# Redesigning a minibinder for a Verrucomicrobiaceae RNA polymerase sigma factor

The target was an RNA polymerase sigma factor from Verrucomicrobiaceae, possibly a single domain of it.

Target sequence: MPDSEQFTLVIQENHSSLRHYIGAFGVNPAWIDDIAQDTFLVAYRKWDDFQQVENPGAWLRAVAKNLVLNETAKVNRRQRLLNHNLTKLLVESEQDEAPVVDPKAHVARMDALRSCMGHLSQKTRGVVEARYFGELNSFQIAHNLTMKPTAVRKLLFHARQSLAECMRAKSIELPET

Starting binder: MTKKEKIEELEEILKELIRDALRAYRLADELKAMKGSKKAKKLYKETQKTIKKILRLIPAVIKAIQRTEKQ

Backbone model:
Amino acid sequence: MPDSEQFTLVIQENHSSLRHYIGAFGVNPAWIDDIAQDTFLVAYRKWDDFQQVENPGAWLRAVAKNLVLNETAKVNRRQRLLNHNLTKLLVESEQDEAPVVDPKAHVARMDALRSCMGHLSQKTRGVVEARYFGELNSFQIAHNLTMKPTAVRKLLFHARQSLAECMRAKSIELPET
Amino acid sequence: MTKKEKIEELEEILKELIRDALRAYRLADELKAMKGSKKAKKLYKETQKTIKKILRLIPAVIKAIQRTEKQ
Repeated sequence: MPDSEQFTLVIQENHSSLRHYIGAFGVNPAWIDDIAQDTFLVAYRKWDDFQQVENPGAWLRAVAKNLVLNETAKVNRRQRLLNHNLTKLLVESEQDEAPVVDPKAHVARMDALRSCMGHLSQKTRGVVEARYFGELNSFQIAHNLTMKPTAVRKLLFHARQSLAECMRAKSIELPET
Repeated sequence: MTKKEKIEELEEILKELIRDALRAYRLADELKAMKGSKKAKKLYKETQKTIKKILRLIPAVIKAIQRTEKQ
């Protein structure tokens, strides 16, 4: 546990340089104060380690860098989860999941899927998103959108067909000509 | 309220005070950069008073956490 006056001095002496360091990563400016706050909280919780360091400013910057990397990793994980759920939608409309080892093909397929989602009407995209990202069943979606459950299921069926067709057009499948 | 629950509440207050100090410091820096404005100079002085109040509360909350841990 820190001496209460020493912790306050750490904030006073380091807040400006720490904020500038965090900003230099180019993160969302709204994150800078939150990352700085969390950095000082780490120093508070690990006070015994912190008070023994030769360079307190460098220690704080190292903590802040790790927190920036963790926030970046969370954003990338959300993007991977989105891509996973969209891939499941495509597999359900065609057949079993196809294993893909080639990273280039995986990235291109995800980009094509995002583009194809953009071709859906706003209503159809909303139903697909509610089903696969919101994890709502057809009855819940029907209630939320003032639709019959059979209409929701029919809309999902047609959305899968449209996405599959769009994805095939973007895949290199050679036509006879 | 349990000992751990009281400490967690006090640590949330500490977290909020740290955030408030950081935001007040940023506002002070922005106001100081607005040279030639009488309104900015007045707000800068008020912001410095607020910073001092926050910085006095932080030690008090840390002492309260320490007293609670000893109970």

All structures and outcomes described here were computed, and none was measured in an experiment.

## Design 1: isoleucine 18 to arginine, proline 59 to serine, glutamate 69 to alanine

These changes were predicted to impair binding severely, leaving the starting binder as the incumbent. Ile18, on helix 1, had nestled among the target's Phe7, Gln37, Phe40 and Leu41. On helix 2, Pro59 had met target Ser4 and Glu5, and Glu69 target Met1. No reliable pose emerged, but a charge in the largely hydrophobic pocket around position 18 was a plausible cost.

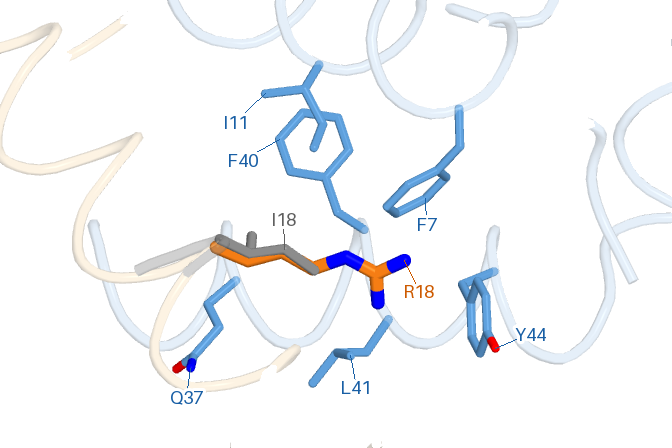
Isoleucine 18 to arginine, overlaid on the earlier pose near target Phe7, Phe40 and Leu41, with the old side chain gray, the new orange and target residues blue. Throughout, dashed lines are the polar contacts of just the one model drawn; the description keeps to bonds found in a majority of the models.

## Design 2: lysine 15 to leucine, glutamine 66 to threonine

The modelled interaction got weaker, and the binder's placement became uncertain. Lys15 had lain against target Gln37 and Leu41, while Gln66 had hydrogen-bonded to the backbone of target Pro2. The shorter replacements may have reached these partners poorly.

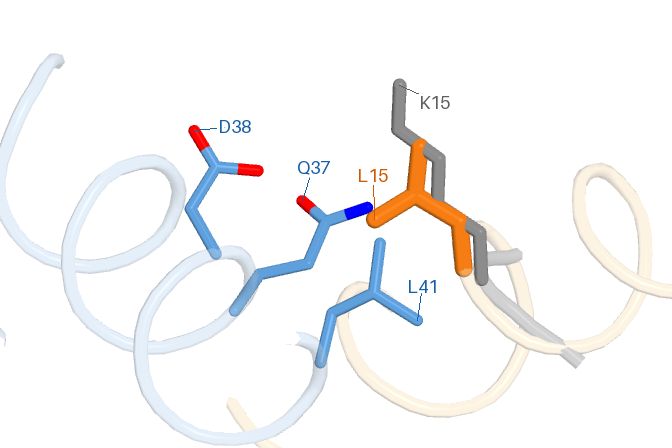
Lysine 15 to leucine, beside target Gln37, Asp38 and Leu41.

## Design 3: leucine 55 to histidine, isoleucine 65 to tryptophan

This helix 2 pair was predicted to be harmful. Leu55 had covered target Thr8 and Gln12, and Ile65 had touched target Met1. The rings may have fitted less well than aliphatic side chains, though no dependable pose was available to show it.

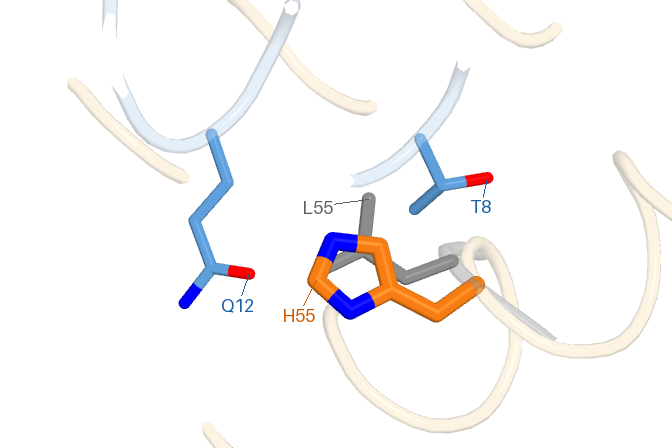
Leucine 55 to histidine, beside target Thr8 and Gln12.

## Design 4: arginine 19 to aspartate, leucine 55 to methionine, isoleucine 62 to valine

Predicted binding fell sharply, and the pose was unresolved. Binder Arg19 had rested on target Gln37, and Ile62 on target Ser4, Phe7 and Tyr44. Valine could have underfilled that space, aspartate could have repelled the target's Asp33 and Asp34, and Met55 may also have contributed.

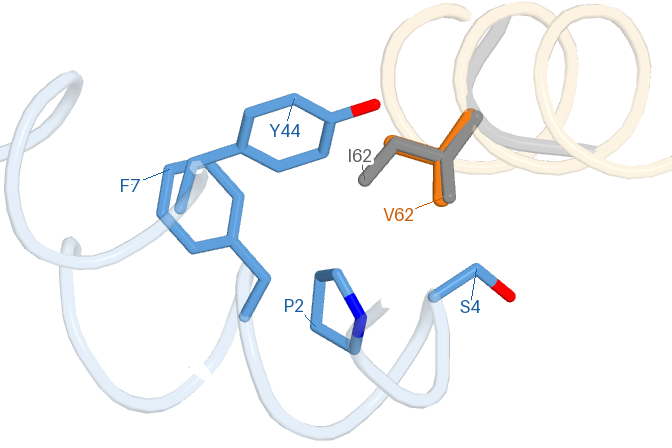
Isoleucine 62 to valine, overlaid on the earlier pose near target Ser4, Phe7 and Tyr44.

## Design 5: glutamate 11 to glutamine, tyrosine 25 to arginine, isoleucine 58 to valine

The modelled interaction got much weaker, with no trustworthy pose. Glu11 had only grazed target Tyr44, whereas Tyr25 had leaned on target His15 and Ile58 on target Phe7. Losing an aromatic ring and trimming a hydrophobic contact seemed the likelier costs.

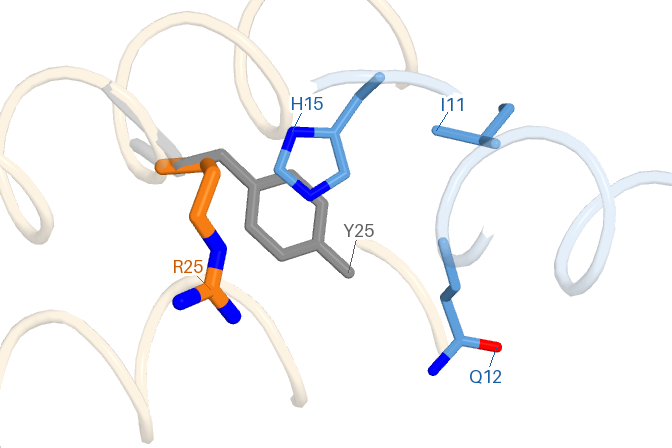
Tyrosine 25 to arginine, overlaid on the earlier pose near target Ile11, Gln12 and His15.

## Design 6: leucine 14 to methionine, arginine 23 to alanine, arginine 26 to aspartate

These helix 1 changes were predicted to be very harmful. Leu14 had contacted target Tyr44. Arg23 had brushed target Asp33, and Arg26 had formed a salt bridge with it. Asp26 might have repelled that carboxylate, but the pose was too uncertain to tell.

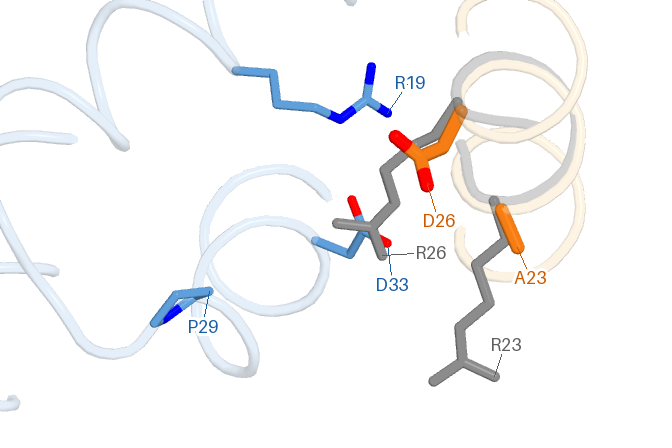
Arginine 26 to aspartate and arginine 23 to alanine, overlaid on the earlier pose near target Arg19 and Asp33.

## Design 7: proline 59 to arginine, lysine 63 to arginine

This pair was predicted to improve binding greatly, and the design became the incumbent. Arg59 kept proline's contacts with target Ser4 and Glu5, adding a salt bridge to Glu5 and a hydrogen bond to target Thr8. The pose shifted, bringing Ile58 against Thr8 too. Arg63 only skimmed Ser4, so Arg59 probably supplied most of the gain. Removing proline may also have steadied helix 2.

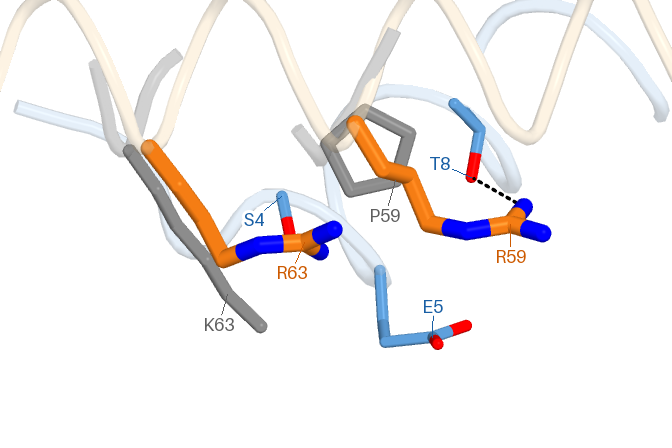
Proline 59 to arginine and lysine 63 to arginine near target Ser4, Glu5 and Thr8, with the old binder overlaid on the new pose.

## Design 8: aspartate 20 to alanine, aspartate 29 to glutamate, glutamine 66 to asparagine

The modelled interaction got stronger, and all three changes were carried forward. Asp29 had scarcely reached the target. With a shifted pose, the longer Glu29 hydrogen-bonded to target Ser16 and formed a salt bridge with target Arg19, the likeliest source of the gain. Asn66 preserved glutamine's contacts, and position 20 had no lasting partner before or after.

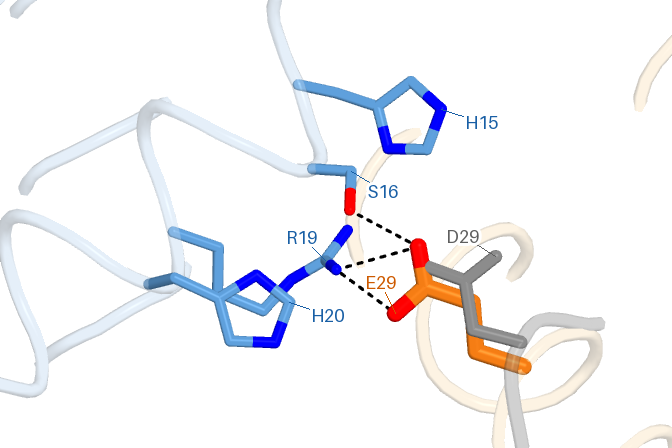
Aspartate 29 to glutamate, beside target His15, Ser16 and Arg19.

## Design 9: arginine 26 to serine, leucine 31 to tyrosine, lysine 41 to alanine

These changes were predicted to be harmless but no improvement, so the incumbent stayed. Arg26 had paired with target Asp33 while sitting near the like charge of target Arg19. Serine removed both attraction and repulsion, which may have cancelled. Binder positions 31 and 41 made no steady target contact.

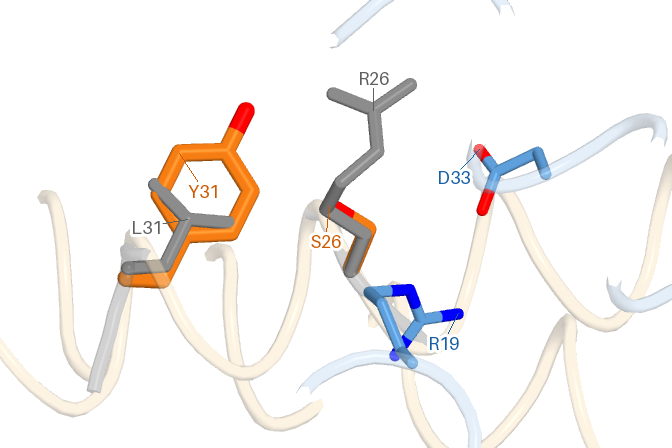
Arginine 26 to serine and leucine 31 to tyrosine, with target Arg19 and Asp33.

## Design 10: isoleucine 18 to glutamine, glutamate 69 to arginine

The pair was predicted to impair binding greatly. Gln18 hydrogen-bonded to the backbone of target Gln37 but lost isoleucine's contacts with target Phe7 and Phe40, and Lys15 stopped packing against Gln37. Arg69 still touched target Met1. As in design 1, a polar side chain seemed a poor match for the aromatic pocket.

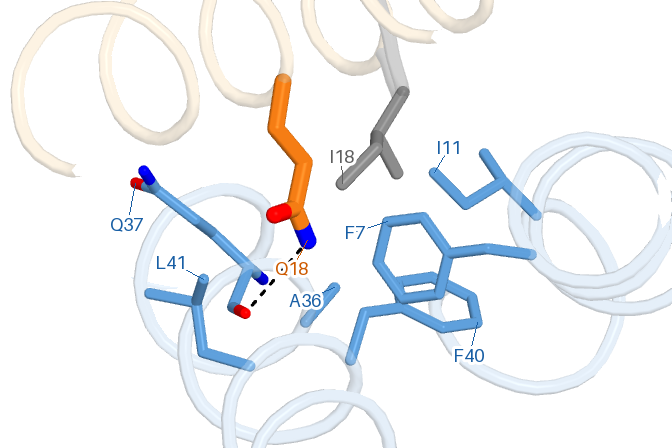
Isoleucine 18 to glutamine, among target Phe7, Gln37, Phe40 and Leu41.

## Design 11: leucine 22 to alanine, arginine 23 to tyrosine

A much weaker interaction was predicted. Leu22 had spanned target Asp33, Ala36, Gln37 and Phe40, but alanine reached only Asp33, probably leaving a gap. The pose shifted, Tyr23 left Asp33 to graze target His84, Asn85 and Lys88, and Arg59 lost its hydrogen bond to target Thr8.

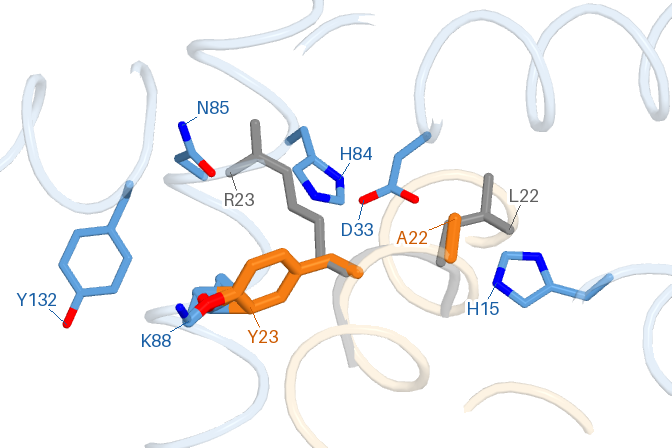
Leucine 22 to alanine and arginine 23 to tyrosine near target Asp33, His84 and Lys88, with the old binder overlaid on the new pose.

## Design 12: tyrosine 25 to glutamine, arginine 59 to valine, asparagine 66 to lysine

Together these were predicted to be very harmful. Val59 touched only target Ser4, giving up the salt bridge and hydrogen bond, and Gln25 lost tyrosine's contact with target Gln12. Lys66 kept asparagine's contacts. Arg63 took over the bridge to target Glu5, apparently without making up the loss.

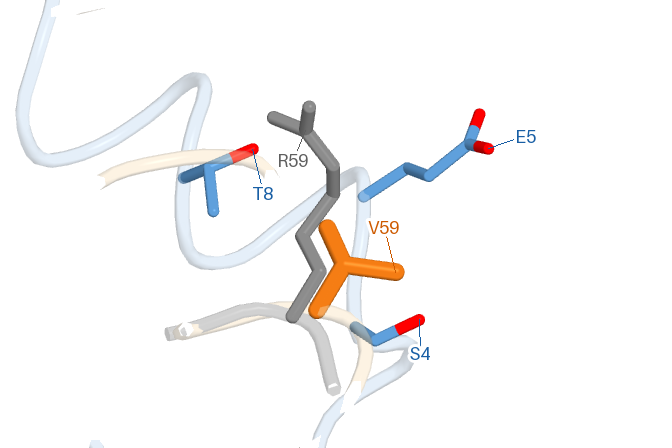
Arginine 59 to valine, beside target Ser4, Glu5 and Thr8.

## Design 13: arginine 19 to alanine, tyrosine 25 to glutamate, arginine 59 to leucine

The modelled interaction weakened greatly, and the binder adopted a different pose. Ala19 lost arginine's salt bridge to target Asp34, Glu25 paired with target Arg114, and Leu59 met target Ala164, Met167 and Ile172. Removing three contacts at once may have left too little to hold the original site.

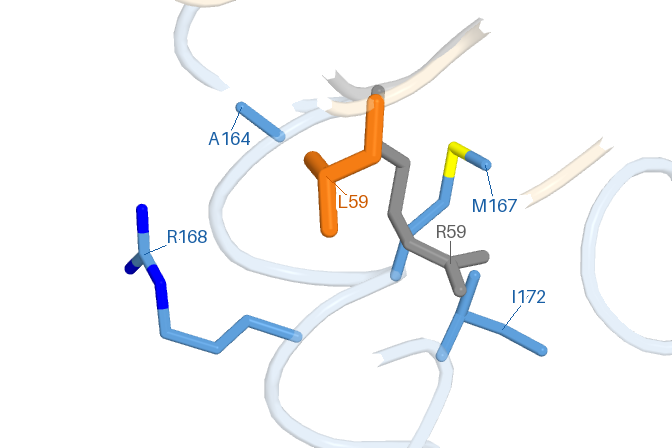
Arginine 59 to leucine near target Ala164, Met167 and Ile172, with the old binder overlaid on the new pose.

## Design 14: tyrosine 25 to histidine, leucine 55 to methionine, arginine 63 to tyrosine

This design was predicted to impair binding. His25 gained a hydrogen bond to target His15 but lost target Gln12, while Met55 added target Ile11. Tyr63 found no steady partner, and Arg59 lost its bond to target Thr8. The losses presumably outweighed the additions.

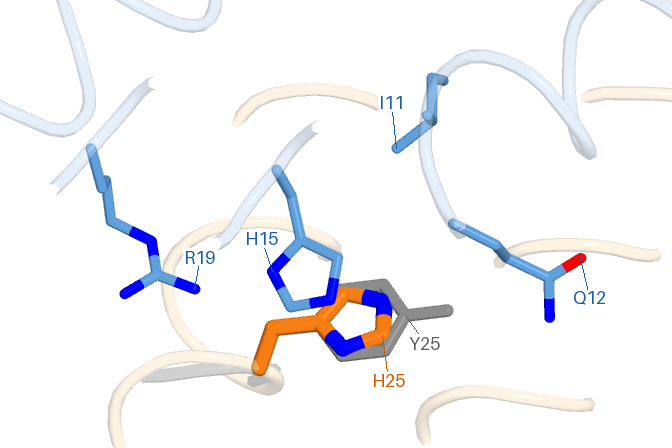
Tyrosine 25 to histidine, beside target Gln12, His15 and Arg19.

## Design 15: lysine 6 to threonine, arginine 19 to leucine, arginine 26 to serine

These changes were predicted to be helpful, giving a new incumbent. Leu19 gave up the salt bridge to target Asp34 and lay against target Asp33 and Gln37. Ser26 again removed a positive charge near target Arg19, and position 6 stayed outside the interface. Since Ser26 had appeared in the neutral design 9, leucine's packing was the likeliest benefit, though it was never tested alone.

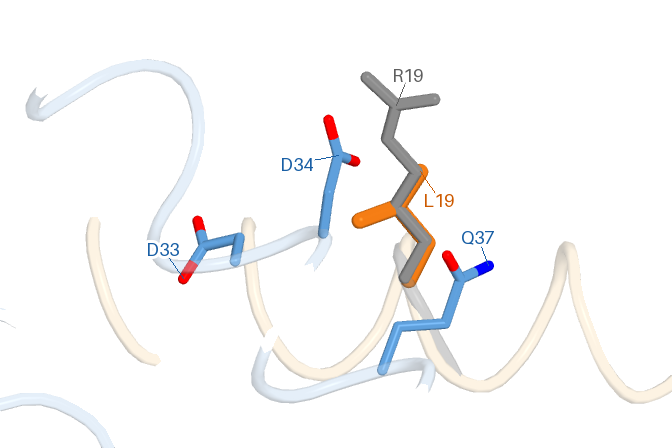
Arginine 19 to leucine, beside target Asp33, Asp34 and Gln37.

## Design 16: leucine 22 to phenylalanine, serine 26 to glycine, leucine 55 to phenylalanine

The modelled interaction got far weaker. Both phenylalanines reached additional target residues, including Ile11. However, Tyr25 lost target Gln12, Glu29 its bond to target Ser16, and Ile58 target Phe7. The bulky rings may have displaced their neighbours, and glycine may have loosened helix 1.

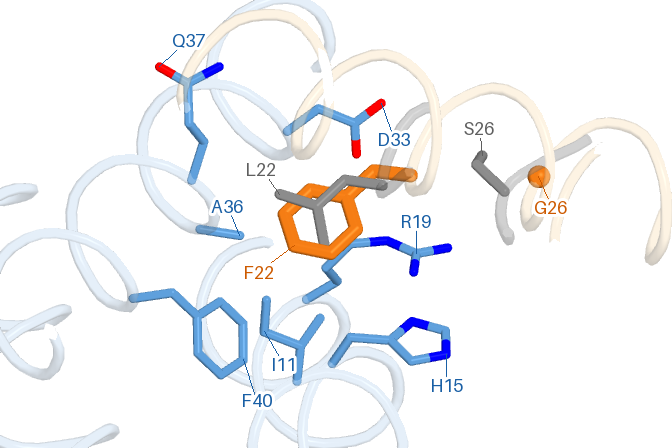
Leucine 22 to phenylalanine and serine 26 to glycine, near target His15, Arg19, Ala36 and Phe40.

## Design 17: leucine 19 to arginine, arginine 23 to serine, arginine 59 to alanine

A large loss of binding was predicted. Binder Arg19 regained its salt bridge to target Asp34, and position 23 remained marginal. Ala59 kept only target Ser4, while Tyr25 lost target Gln12 and Leu55 lost target Thr8. Removing Arg59 was probably the main cost.

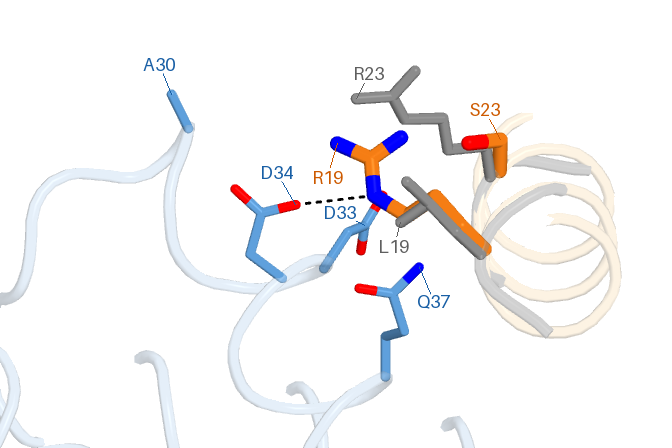
Leucine 19 to arginine and arginine 23 to serine, beside target Asp33, Asp34 and Gln37.

## Design 18: lysine 15 to glutamate, arginine 23 to tyrosine, arginine 59 to threonine

These changes were predicted to impair binding severely. Glu15 traded packing against target Gln37 for a salt bridge to target Arg45, and Tyr23 rested on target Asp33. Thr59 reached only target Ser4, and Tyr25 lost target Gln12. Arg63 again bridged to target Glu5, but seemed no substitute for Arg59.

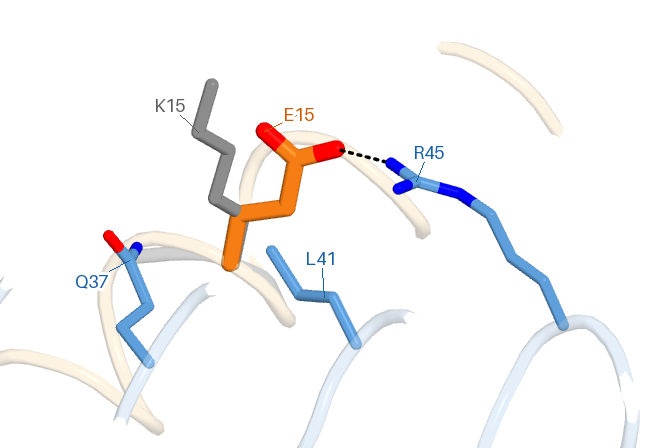
Lysine 15 to glutamate near target Gln37, Leu41 and Arg45, with the old binder overlaid on the new pose.

## What the predictions favored

Design 15, which included the changes from designs 7 and 8, was the best overall. It had a confidently modelled interface and was predicted to bind far better than the starting binder.

Final binder: MTKKETIEELEEILKELILAALRAYSLAEELKAMKGSKKAKKLYKETQKTIKKILRLIRAVIRAINRTEKQ

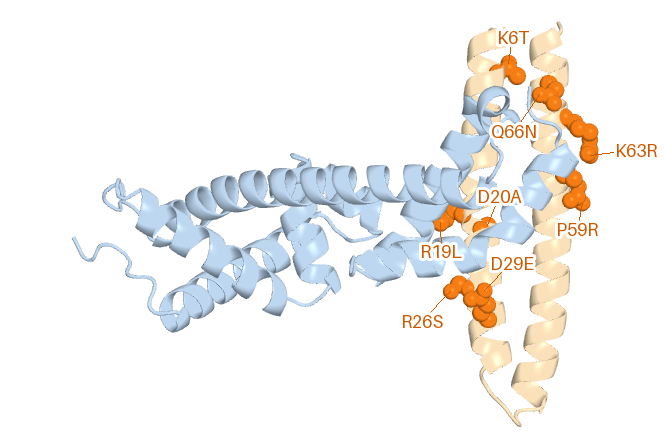
The final complex, with the target pale blue, the binder pale orange and side chains that differ from the start as orange spheres.

Because changes came in groups, the preferences at individual positions remained inferences. The predictions favored an aliphatic core, with binder Ile18, Leu22, Ile58 and Ile62 covering the target's Phe7, Phe40 and Tyr44, flanked by Leu14, Lys15, Leu19 and Leu55. Around it, they favored long charged side chains that reached their partners: Arg59 for target Glu5 and Thr8, and Glu29 for target Ser16 and Arg19. Tyr25 suited target Gln12 and His15, and Asn66 maintained the bond to the backbone of target Pro2.

The predictions disfavored designs with a polar residue at binder position 18, a much smaller or larger one at 22, aspartate or glycine at 26, or any tested replacement of Tyr25, Leu55 or Arg59. Extra contacts and salt bridges were of little predicted value when they came at the expense of the existing fit.